# Designing a minibinder for a DUF4279 protein

The target is a DUF4279 domain-containing protein from Pseudomonadota.

Target sequence: MYPFRFEVSLRVFSKSVEPTEIAAQLGLAPKWKHKIGEQRTTPKGDPLDGVYDSSYCSFSLIRLGEEELHEMLSRTADELFPHKDLFCRIRAEGGRTEFFVGWYSTGNSGDELSCSLLGKLGELQIDLALDVYGE

Starting binder: MSKLTYQEMKMVGKAIKRHVKEKLPDAEIEFIKEGKLVFLRFRYKGKTLDLYLNQGLDMYMVLHMRPREVAQYMVELLRSNR

The predicted pose of the binder on its target:
């Protein structure tokens, strides 16, 4: 297998739970956030048309040692399991939660996402979003 | 937290360019390296905007958002009346 770099974030889009409450329940500090109903802006503050139709927060996840992607996802899913009701509520209300994976490949690269891992994500109601970059 | 390498900036920039061109076929988008600064320059109907891939809030956005989402912001800015 050809080595690849990856980055994983947890991204949450909620109709009813505010970003600060999401962060407080998860015990994580967000890298990026905005609140439903606020004026849409670029990150630099330039106004855009309309208001946000969902609250949003993004959390950078920390790779431990030399974890492969599937190992990191499995470990993080296990750590998030106490918050299953939050993620399920978010989805039931029209929001979503995802592991966002940036996958930087300069050749043949891959990983195996087992049925056990995919089952954990399904139970948590967490999507897997992959942005695979190549040459 | 990692920063993008130069090659990764080219990869991400190419993806952003593709998504912007999909919405704005007439936009001209150039990948530029000037010294240590790496950025995309967008030109559309007389507007010029720069998106820095390795500096400031632009870099933070590029690291933590999908290319399609970054492109959405750029398209909206390029179409807006200032």
């Amino acid at each position: 297998m050809y080595p690849f770099r990856f980055e994983v974030s947890l991204r949450v889009f909620s109709k009813s739970v505010e970003p600060t409450e999401i962060a407080a329940q998860l015990g994580l500090a967000p890298k990026w956030k905005h609140k439903i109903g606020e004026q849409r802006t670029t990150p630099k503050g330039d106004p855009l048309d309309g208001v946000y139709d969902s609250s949003y927060c993004s959390f950078s996840l920390i790779r431990l040692g030399e974890e492969e992607l599937h190992e990191m996802l499995s470990r993080t899913a296990d750590e998030l399991f106490p918050h299953k009701d939050l993620f399920c509520r978010i989805r039931a209300e029209g929001g979503r939660t995802e592991f966002f994976v940036g996958w930087y490949s300069t050749g043949n690269s891959g990983d195996e996402l087992s049925c056990s891992l995919l089952g954990k994500l399904g139970e948590l109601q967490i999507d897997l979003a992959l942005d695979v970059y190549g040459e | 937290m990692s920063k993008l390498t130069y090659q990764e900036m080219k990869m991400v920039g190419k993806a952003i360019k593709r998504h912007v061109k999909e919405k704005l076929p007439d936009a001209e988008i150039e990948f530029i390296k000037e010294g240590k600064l790496v950025f995309l320059r967008f030109r559309y109907k007389g507007k010029t905007l720069d998106l820095y891939l390795n500096q400031g809030l632009d870099m933070y956005m590029v690291l933590h958002m999908r290319p399609r989402e970054v492109a959405q912001y750029m398209v909206e800015l390029l179409r807006s009346n200032r």

All structures and binding outcomes here are computed, and none has been checked by experiment.

## The binder's N-terminus and helices

In the starting design, our first reference, binder Met1 rests against target Lys31. Is the interaction likely to be reinforced by Met1→Ile?

No, it is predicted to stay about the same, so Met1 remains. Isoleucine only grazes Lys31, suggesting that this contact matters little.

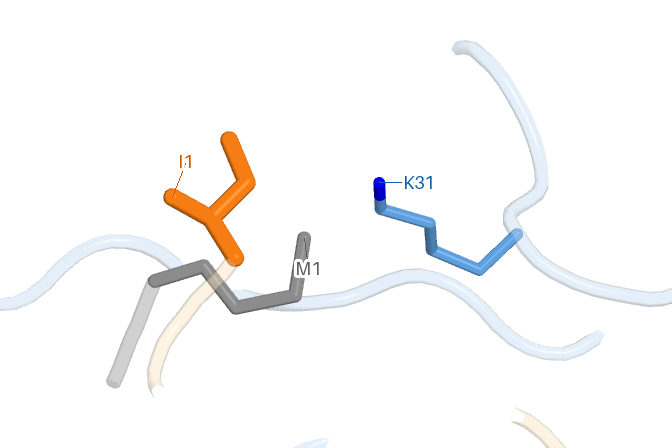
Met1→Ile beside target Lys31, with the old side chain gray, the new one orange and target residues blue. Dashes in these pictures mark polar contacts in a single prediction; some don't hold up in repeat predictions, and the text doesn't count them.

Binder Glu76, in helix 3, forms a salt bridge with target Arg40. Does the Glu76→Trp design hold onto the target as well as before?

No, it is predicted to hold on less well and is dropped. Its placement is uncertain, but neutral tryptophan cannot supply the charge pairing.

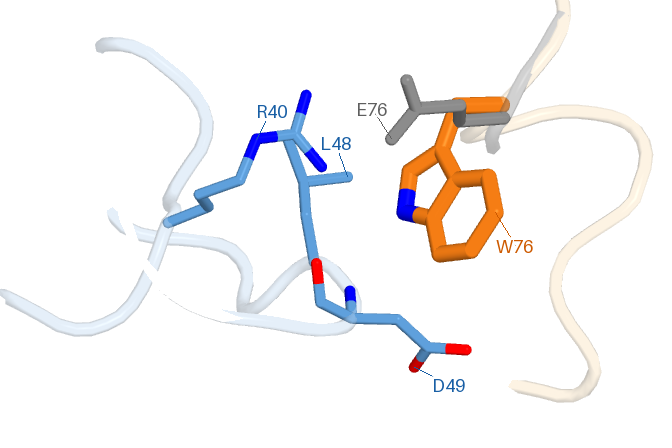
Glu76→Trp with target Arg40, Leu48 and Asp49.

Binder Tyr60, in helix 2, lies against target Trp32. If the binder carried Tyr60→Trp, would binding get stronger?

Yes, predicted binding strengthens, and this becomes the reference. Trp60 reaches target Lys31 as well as Trp32, so its larger ring probably covers this surface better. Elsewhere, binder His64 gains a hydrogen bond to target Ser9, and binder Tyr73 meets target Thr42.

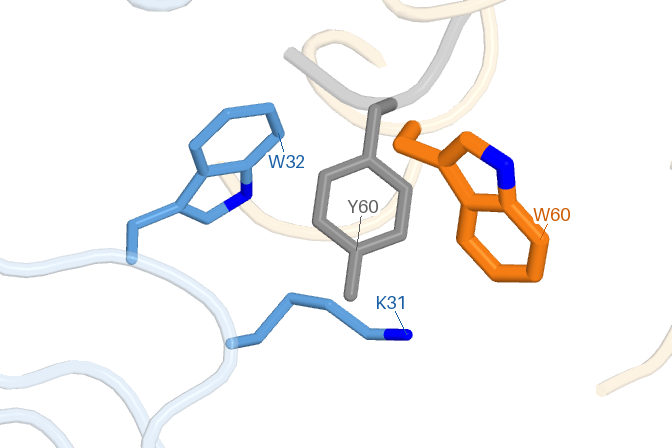
Tyr60→Trp with target Lys31 and Trp32.

Binder Met11, in helix 1, touches target Thr106, Tyr133, Gly134 and Glu135; binder Tyr73, in helix 3, touches target Thr42, Pro43 and Leu48. Is binding enhanced by Met11→Asn with Tyr73→Thr?

Yes, modelled binding is enhanced, and both are carried forward. Asn11 keeps Tyr133 and Gly134, while Thr73 only brushes Thr42 and Leu48. These reduced contacts do not explain the gain, and neither replacement can be credited alone.

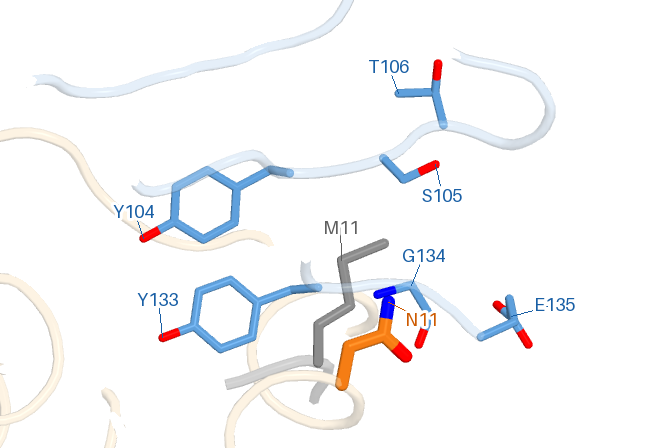
Met11→Asn with target Thr106, Tyr133, Gly134 and Glu135.

## Salt bridges and neighboring surfaces

Binder Arg66, in the loop before helix 3, pairs with target Asp131 and lies against target Arg11, Phe100 and Ala129. Is the Arg66→Asn design a poorer binder than the reference?

Yes, it is predicted to be far poorer, so Arg66 stays. No reliable bound arrangement emerges. Short, neutral asparagine probably replaces neither arginine's charge nor its reach.

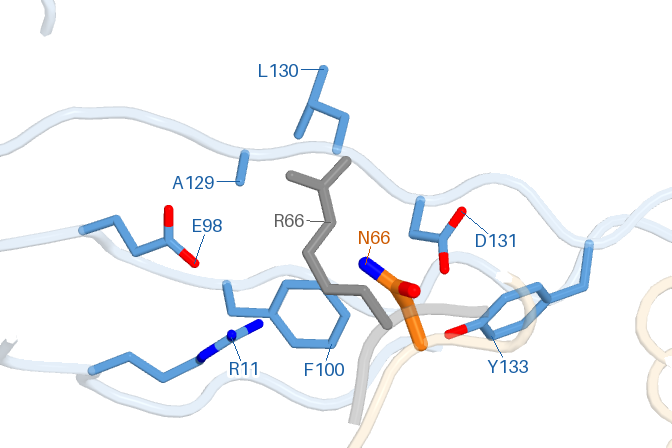
Arg66→Asn with target Arg11, Phe100, Ala129 and Asp131.

Binder Glu76 still pairs with target Arg40. How does Glu76→Ala affect recognition of the target?

Predicted recognition suffers greatly, and Glu76 is retained. Alanine loses the salt bridge and scarcely reaches target Leu48. Since both small and large neutral residues fare worse, charge is probably what matters here.

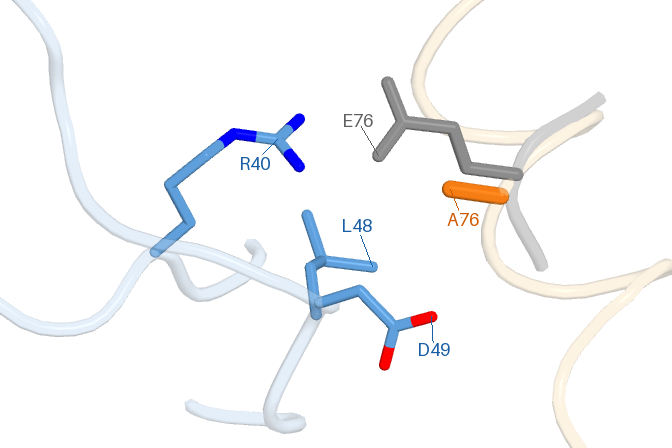
Glu76→Ala with target Arg40, Leu48 and Asp49.

Binder Asn11 contacts target Tyr133 and Gly134, and binder Trp60 contacts target Trp32 and Pro43. Is the interaction likely to be reinforced by Asn11→Ser with Trp60→Asn?

No, it is predicted to be undermined, and neither is kept. Ser11 touches Tyr133 and hydrogen-bonds to the Gly134 backbone, but Asn60 hardly meets Trp32, and binder Ala15 leaves Tyr133. Losing the large ring is a plausible cause, though it is not isolated.

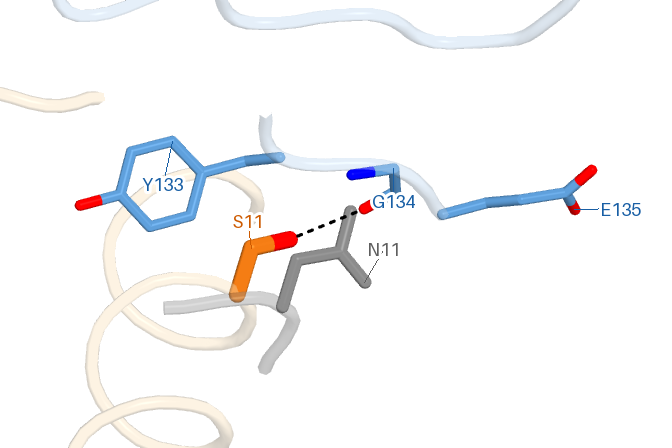
Asn11→Ser with target Tyr133, Gly134 and Glu135.

Binder Ser2, in the N-terminal loop, hydrogen-bonds to target Glu7. Does the Ser2→Tyr design hold on as well as before?

Yes, about as well in the prediction, so the reference stands. Tyr2 hydrogen-bonds to target Arg5 and rests against Arg5, Glu7 and Tyr104. These gains may merely offset losing the Glu7 hydrogen bond and binder Trp60's contact with target Pro43.

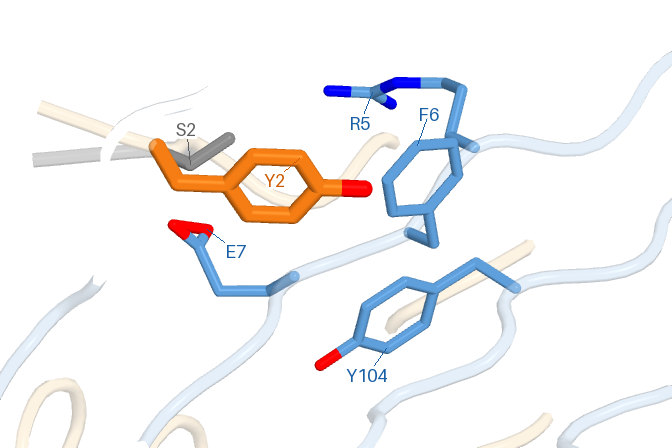
Ser2→Tyr with target Arg5, Glu7 and Tyr104.

Binder Asp58, in helix 2, forms a salt bridge with target Lys44. If the binder carried Asp58→Glu, would binding get stronger?

No, it is expected to weaken, so Asp58 stays. Glutamate keeps the bridge and adds packing against Lys44, while binder Trp60 loses target Pro43. The shorter acid may suit the spacing better.

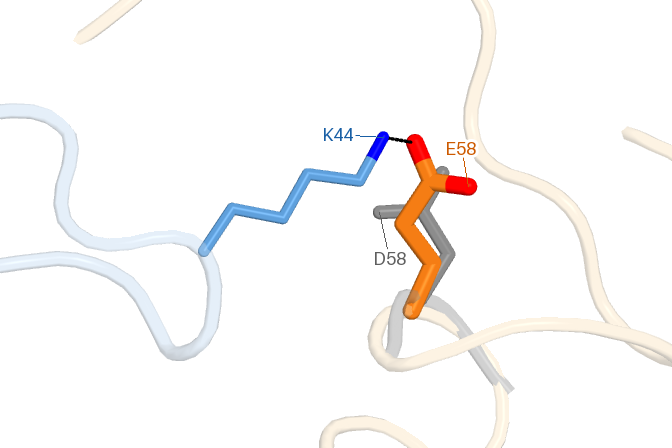
Asp58→Glu with target Lys44.

Binder Glu69, in helix 3, forms a salt bridge with target Arg11. Is binding enhanced by Glu69→Asp?

No, computed binding is sharply diminished, and the design is set aside. The bridge survives, though binder Ala15 loses target Tyr133. A shorter acid might pull the binder out of position, but the contacts hardly explain so large a drop.

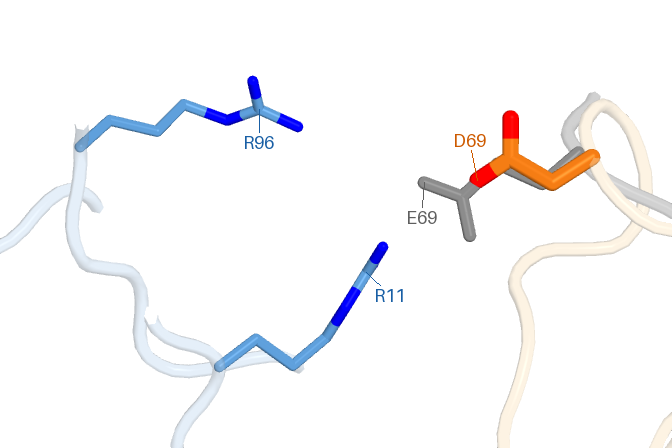
Glu69→Asp with target Arg11 and Arg96.

While binder Glu69 pairs with target Arg11, the binder's C-terminal Arg82 touches target Pro47. Is the design with Glu69→Tyr and Arg82→Leu a poorer binder than the reference?

Yes, far poorer by prediction, and both are discarded. The binder cannot be placed reliably. Removing Glu69's charge is a reasonable suspect, although Arg82→Leu may contribute.

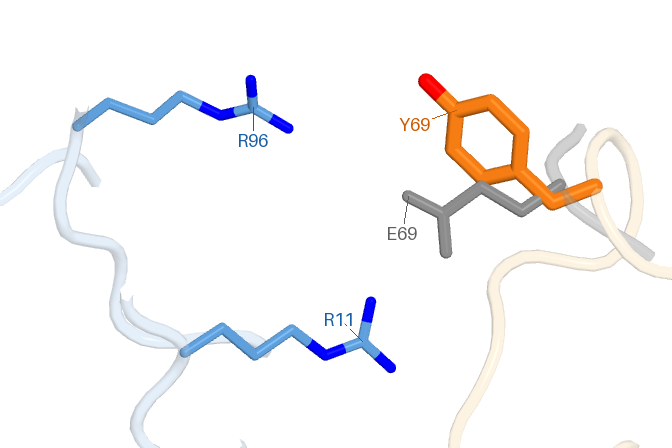
Glu69→Tyr with target Arg11 and Arg96.

## The target's Pro43 loop and strands

Binder Leu57, in helix 2, sits against target Pro43 and Lys44. What does Leu57→Met do to recognition?

Predicted recognition improves, making this the reference. Met57 keeps the same partners, while binder Trp60 gains target Ser58. Hydrogen bonds form from binder His64 to target Ser9 and from the binder's Lys3 backbone to target Arg5, and binder Arg66 leaves target Arg11. Flexible, unbranched methionine may let the wider interface settle.

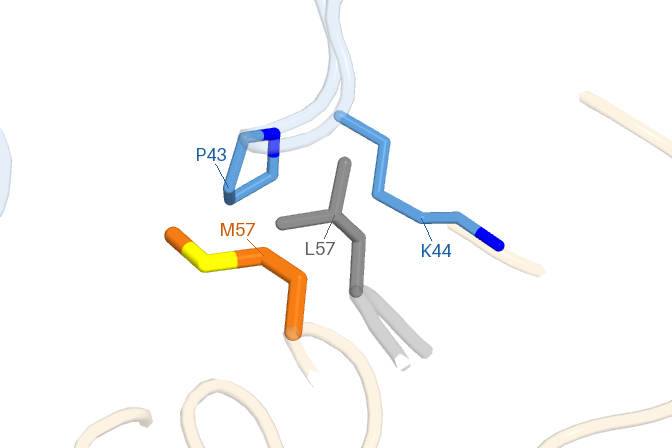
Leu57→Met with target Pro43 and Lys44.

Binder Met61, in helix 2, touches target Pro43; binder Arg66 touches target Phe100 and pairs with Asp131. Is the interaction likely to be reinforced by Met61→Ile with Arg66→Glu?

No, it is predicted to be severely undermined, and neither is kept. No dependable structure results. Glutamate could repel Asp131, consistent with the earlier cost of losing Arg66, but isoleucine's share is unknown.

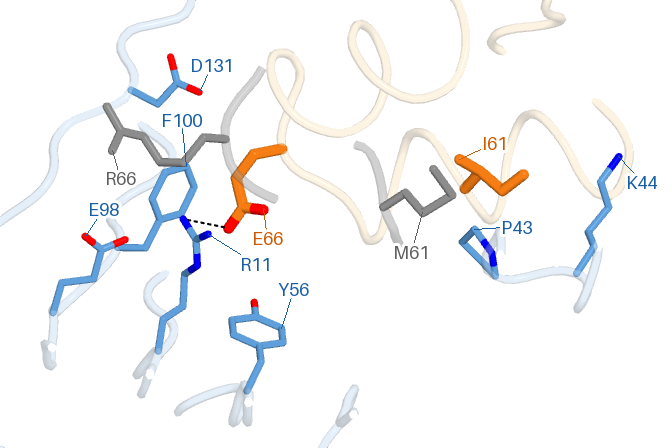
Arg66→Glu and Met61→Ile with target Pro43, Phe100 and Asp131.

Binder Val12, in helix 1, nestles against target Tyr104 and Tyr133. Does the Val12→Ile design hold on as well as before?

No, its modelled hold is weaker, so Val12 remains. Isoleucine keeps both tyrosines, but binder Ala15 loses Tyr133, binder Lys3 loses its hydrogen bond, and binder Arg66 approaches the like-charged target Arg11. The extra bulk may shift the binder.

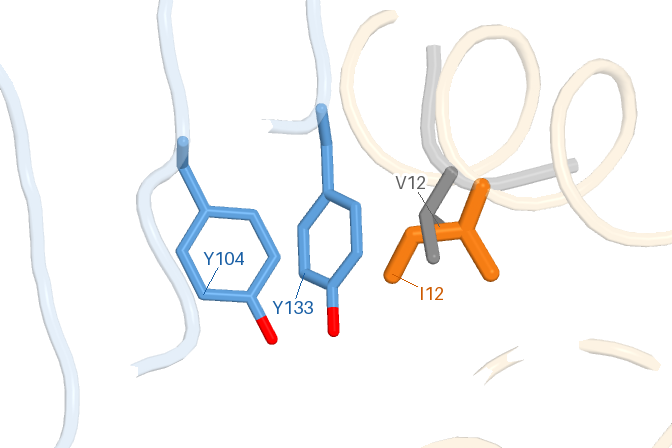
Val12→Ile with target Tyr104 and Tyr133.

Binder Glu8, in helix 1, pairs with target Arg5 and touches Tyr104; binder Glu69 pairs with target Arg11. If the binder carried Glu8→Tyr and Glu69→Gln, would binding get stronger?

No, it is predicted to weaken greatly, and both glutamates stay. The new contacts are too uncertain to describe. Lost charge pairing with the arginines is a likely cause, but the replacements cannot be judged separately.

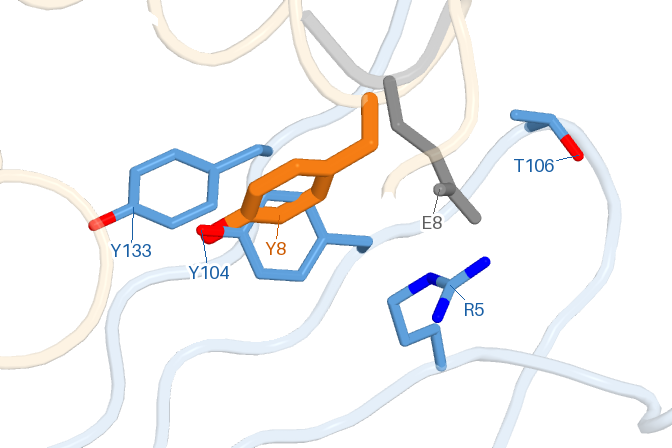
Glu8→Tyr, laid onto the reference's pose, with target Arg5 and Tyr104.

Binder Trp60 now spans target Lys31, Trp32, Pro43 and Ser58. Is binding enhanced by Trp60→Tyr?

No, predicted binding is diminished, and Trp60 is retained. Tyrosine keeps Lys31 and Trp32 and hydrogen-bonds to the Lys31 backbone, but loses Pro43 and Ser58. Binder His64 also loses target Ser9 and Ser60. Broad coverage seems more valuable than the new hydrogen bond.

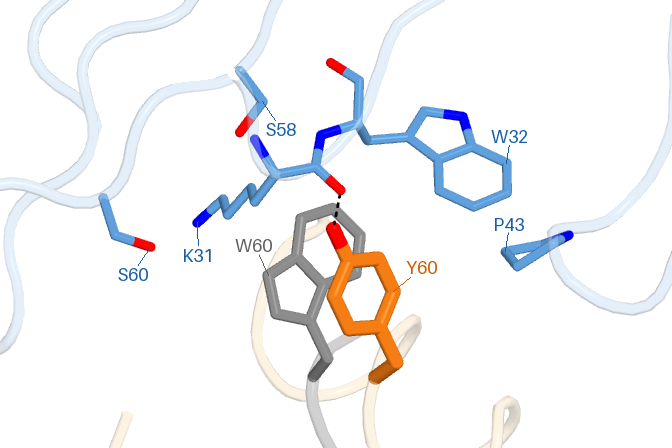
Trp60→Tyr with target Lys31, Trp32, Pro43 and Ser58.

Binder Asn11 hydrogen-bonds to the target's Ser105 backbone and touches Tyr133, Gly134 and Glu135, while binder Trp60 covers the patch around target Trp32. Is the design with Asn11→Tyr and Trp60→Gln a poorer binder than the reference?

Yes, it is predicted to be much poorer and is not adopted. Tyr11 keeps the packing but loses the hydrogen bond, and Gln60 touches only Trp32. Either loss could contribute.

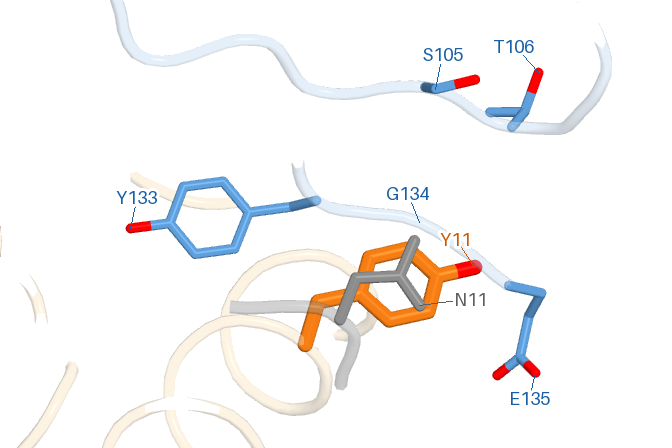
Asn11→Tyr with target Ser105, Tyr133, Gly134 and Glu135.

## The whole interface

The best design carries Met11→Asn, Leu57→Met, Tyr60→Trp and Tyr73→Thr. Its interface is modelled with confidence, and its predicted binding is far better than the starting design's.

Final binder: MSKLTYQEMKNVGKAIKRHVKEKLPDAEIEFIKEGKLVFLRFRYKGKTLDLYLNQGMDMWMVLHMRPREVAQTMVELLRSNR

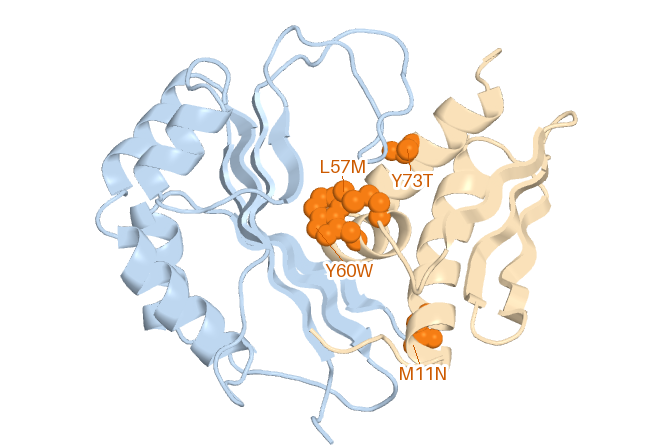
The final complex, with the target pale blue, the binder pale orange and side chains that differ from the start as orange spheres.

The predictions favor a binder that complements this target's charges. The clearest cases are binder Arg66 opposite target Asp131 and binder Glu76 opposite target Arg40. Length matters too: glutamate is preferred at binder position 69, facing target Arg11, and aspartate at 58, facing target Lys44. Binder Glu8 pairs with target Arg5, though it is never changed alone.

For packing, they favor tryptophan at binder position 60 against target Trp32, methionine at 57 against target Pro43 and Lys44, and valine at 12 against target Tyr104 and Tyr133. The smaller, polar Asn11 and Thr73 of the binder are supported as a pair.

They disfavor neutralizing the salt bridges, shrinking the ring at binder position 60 and enlarging Val12 to isoleucine. Even a conservative replacement that keeps its own partners can weaken predicted binding.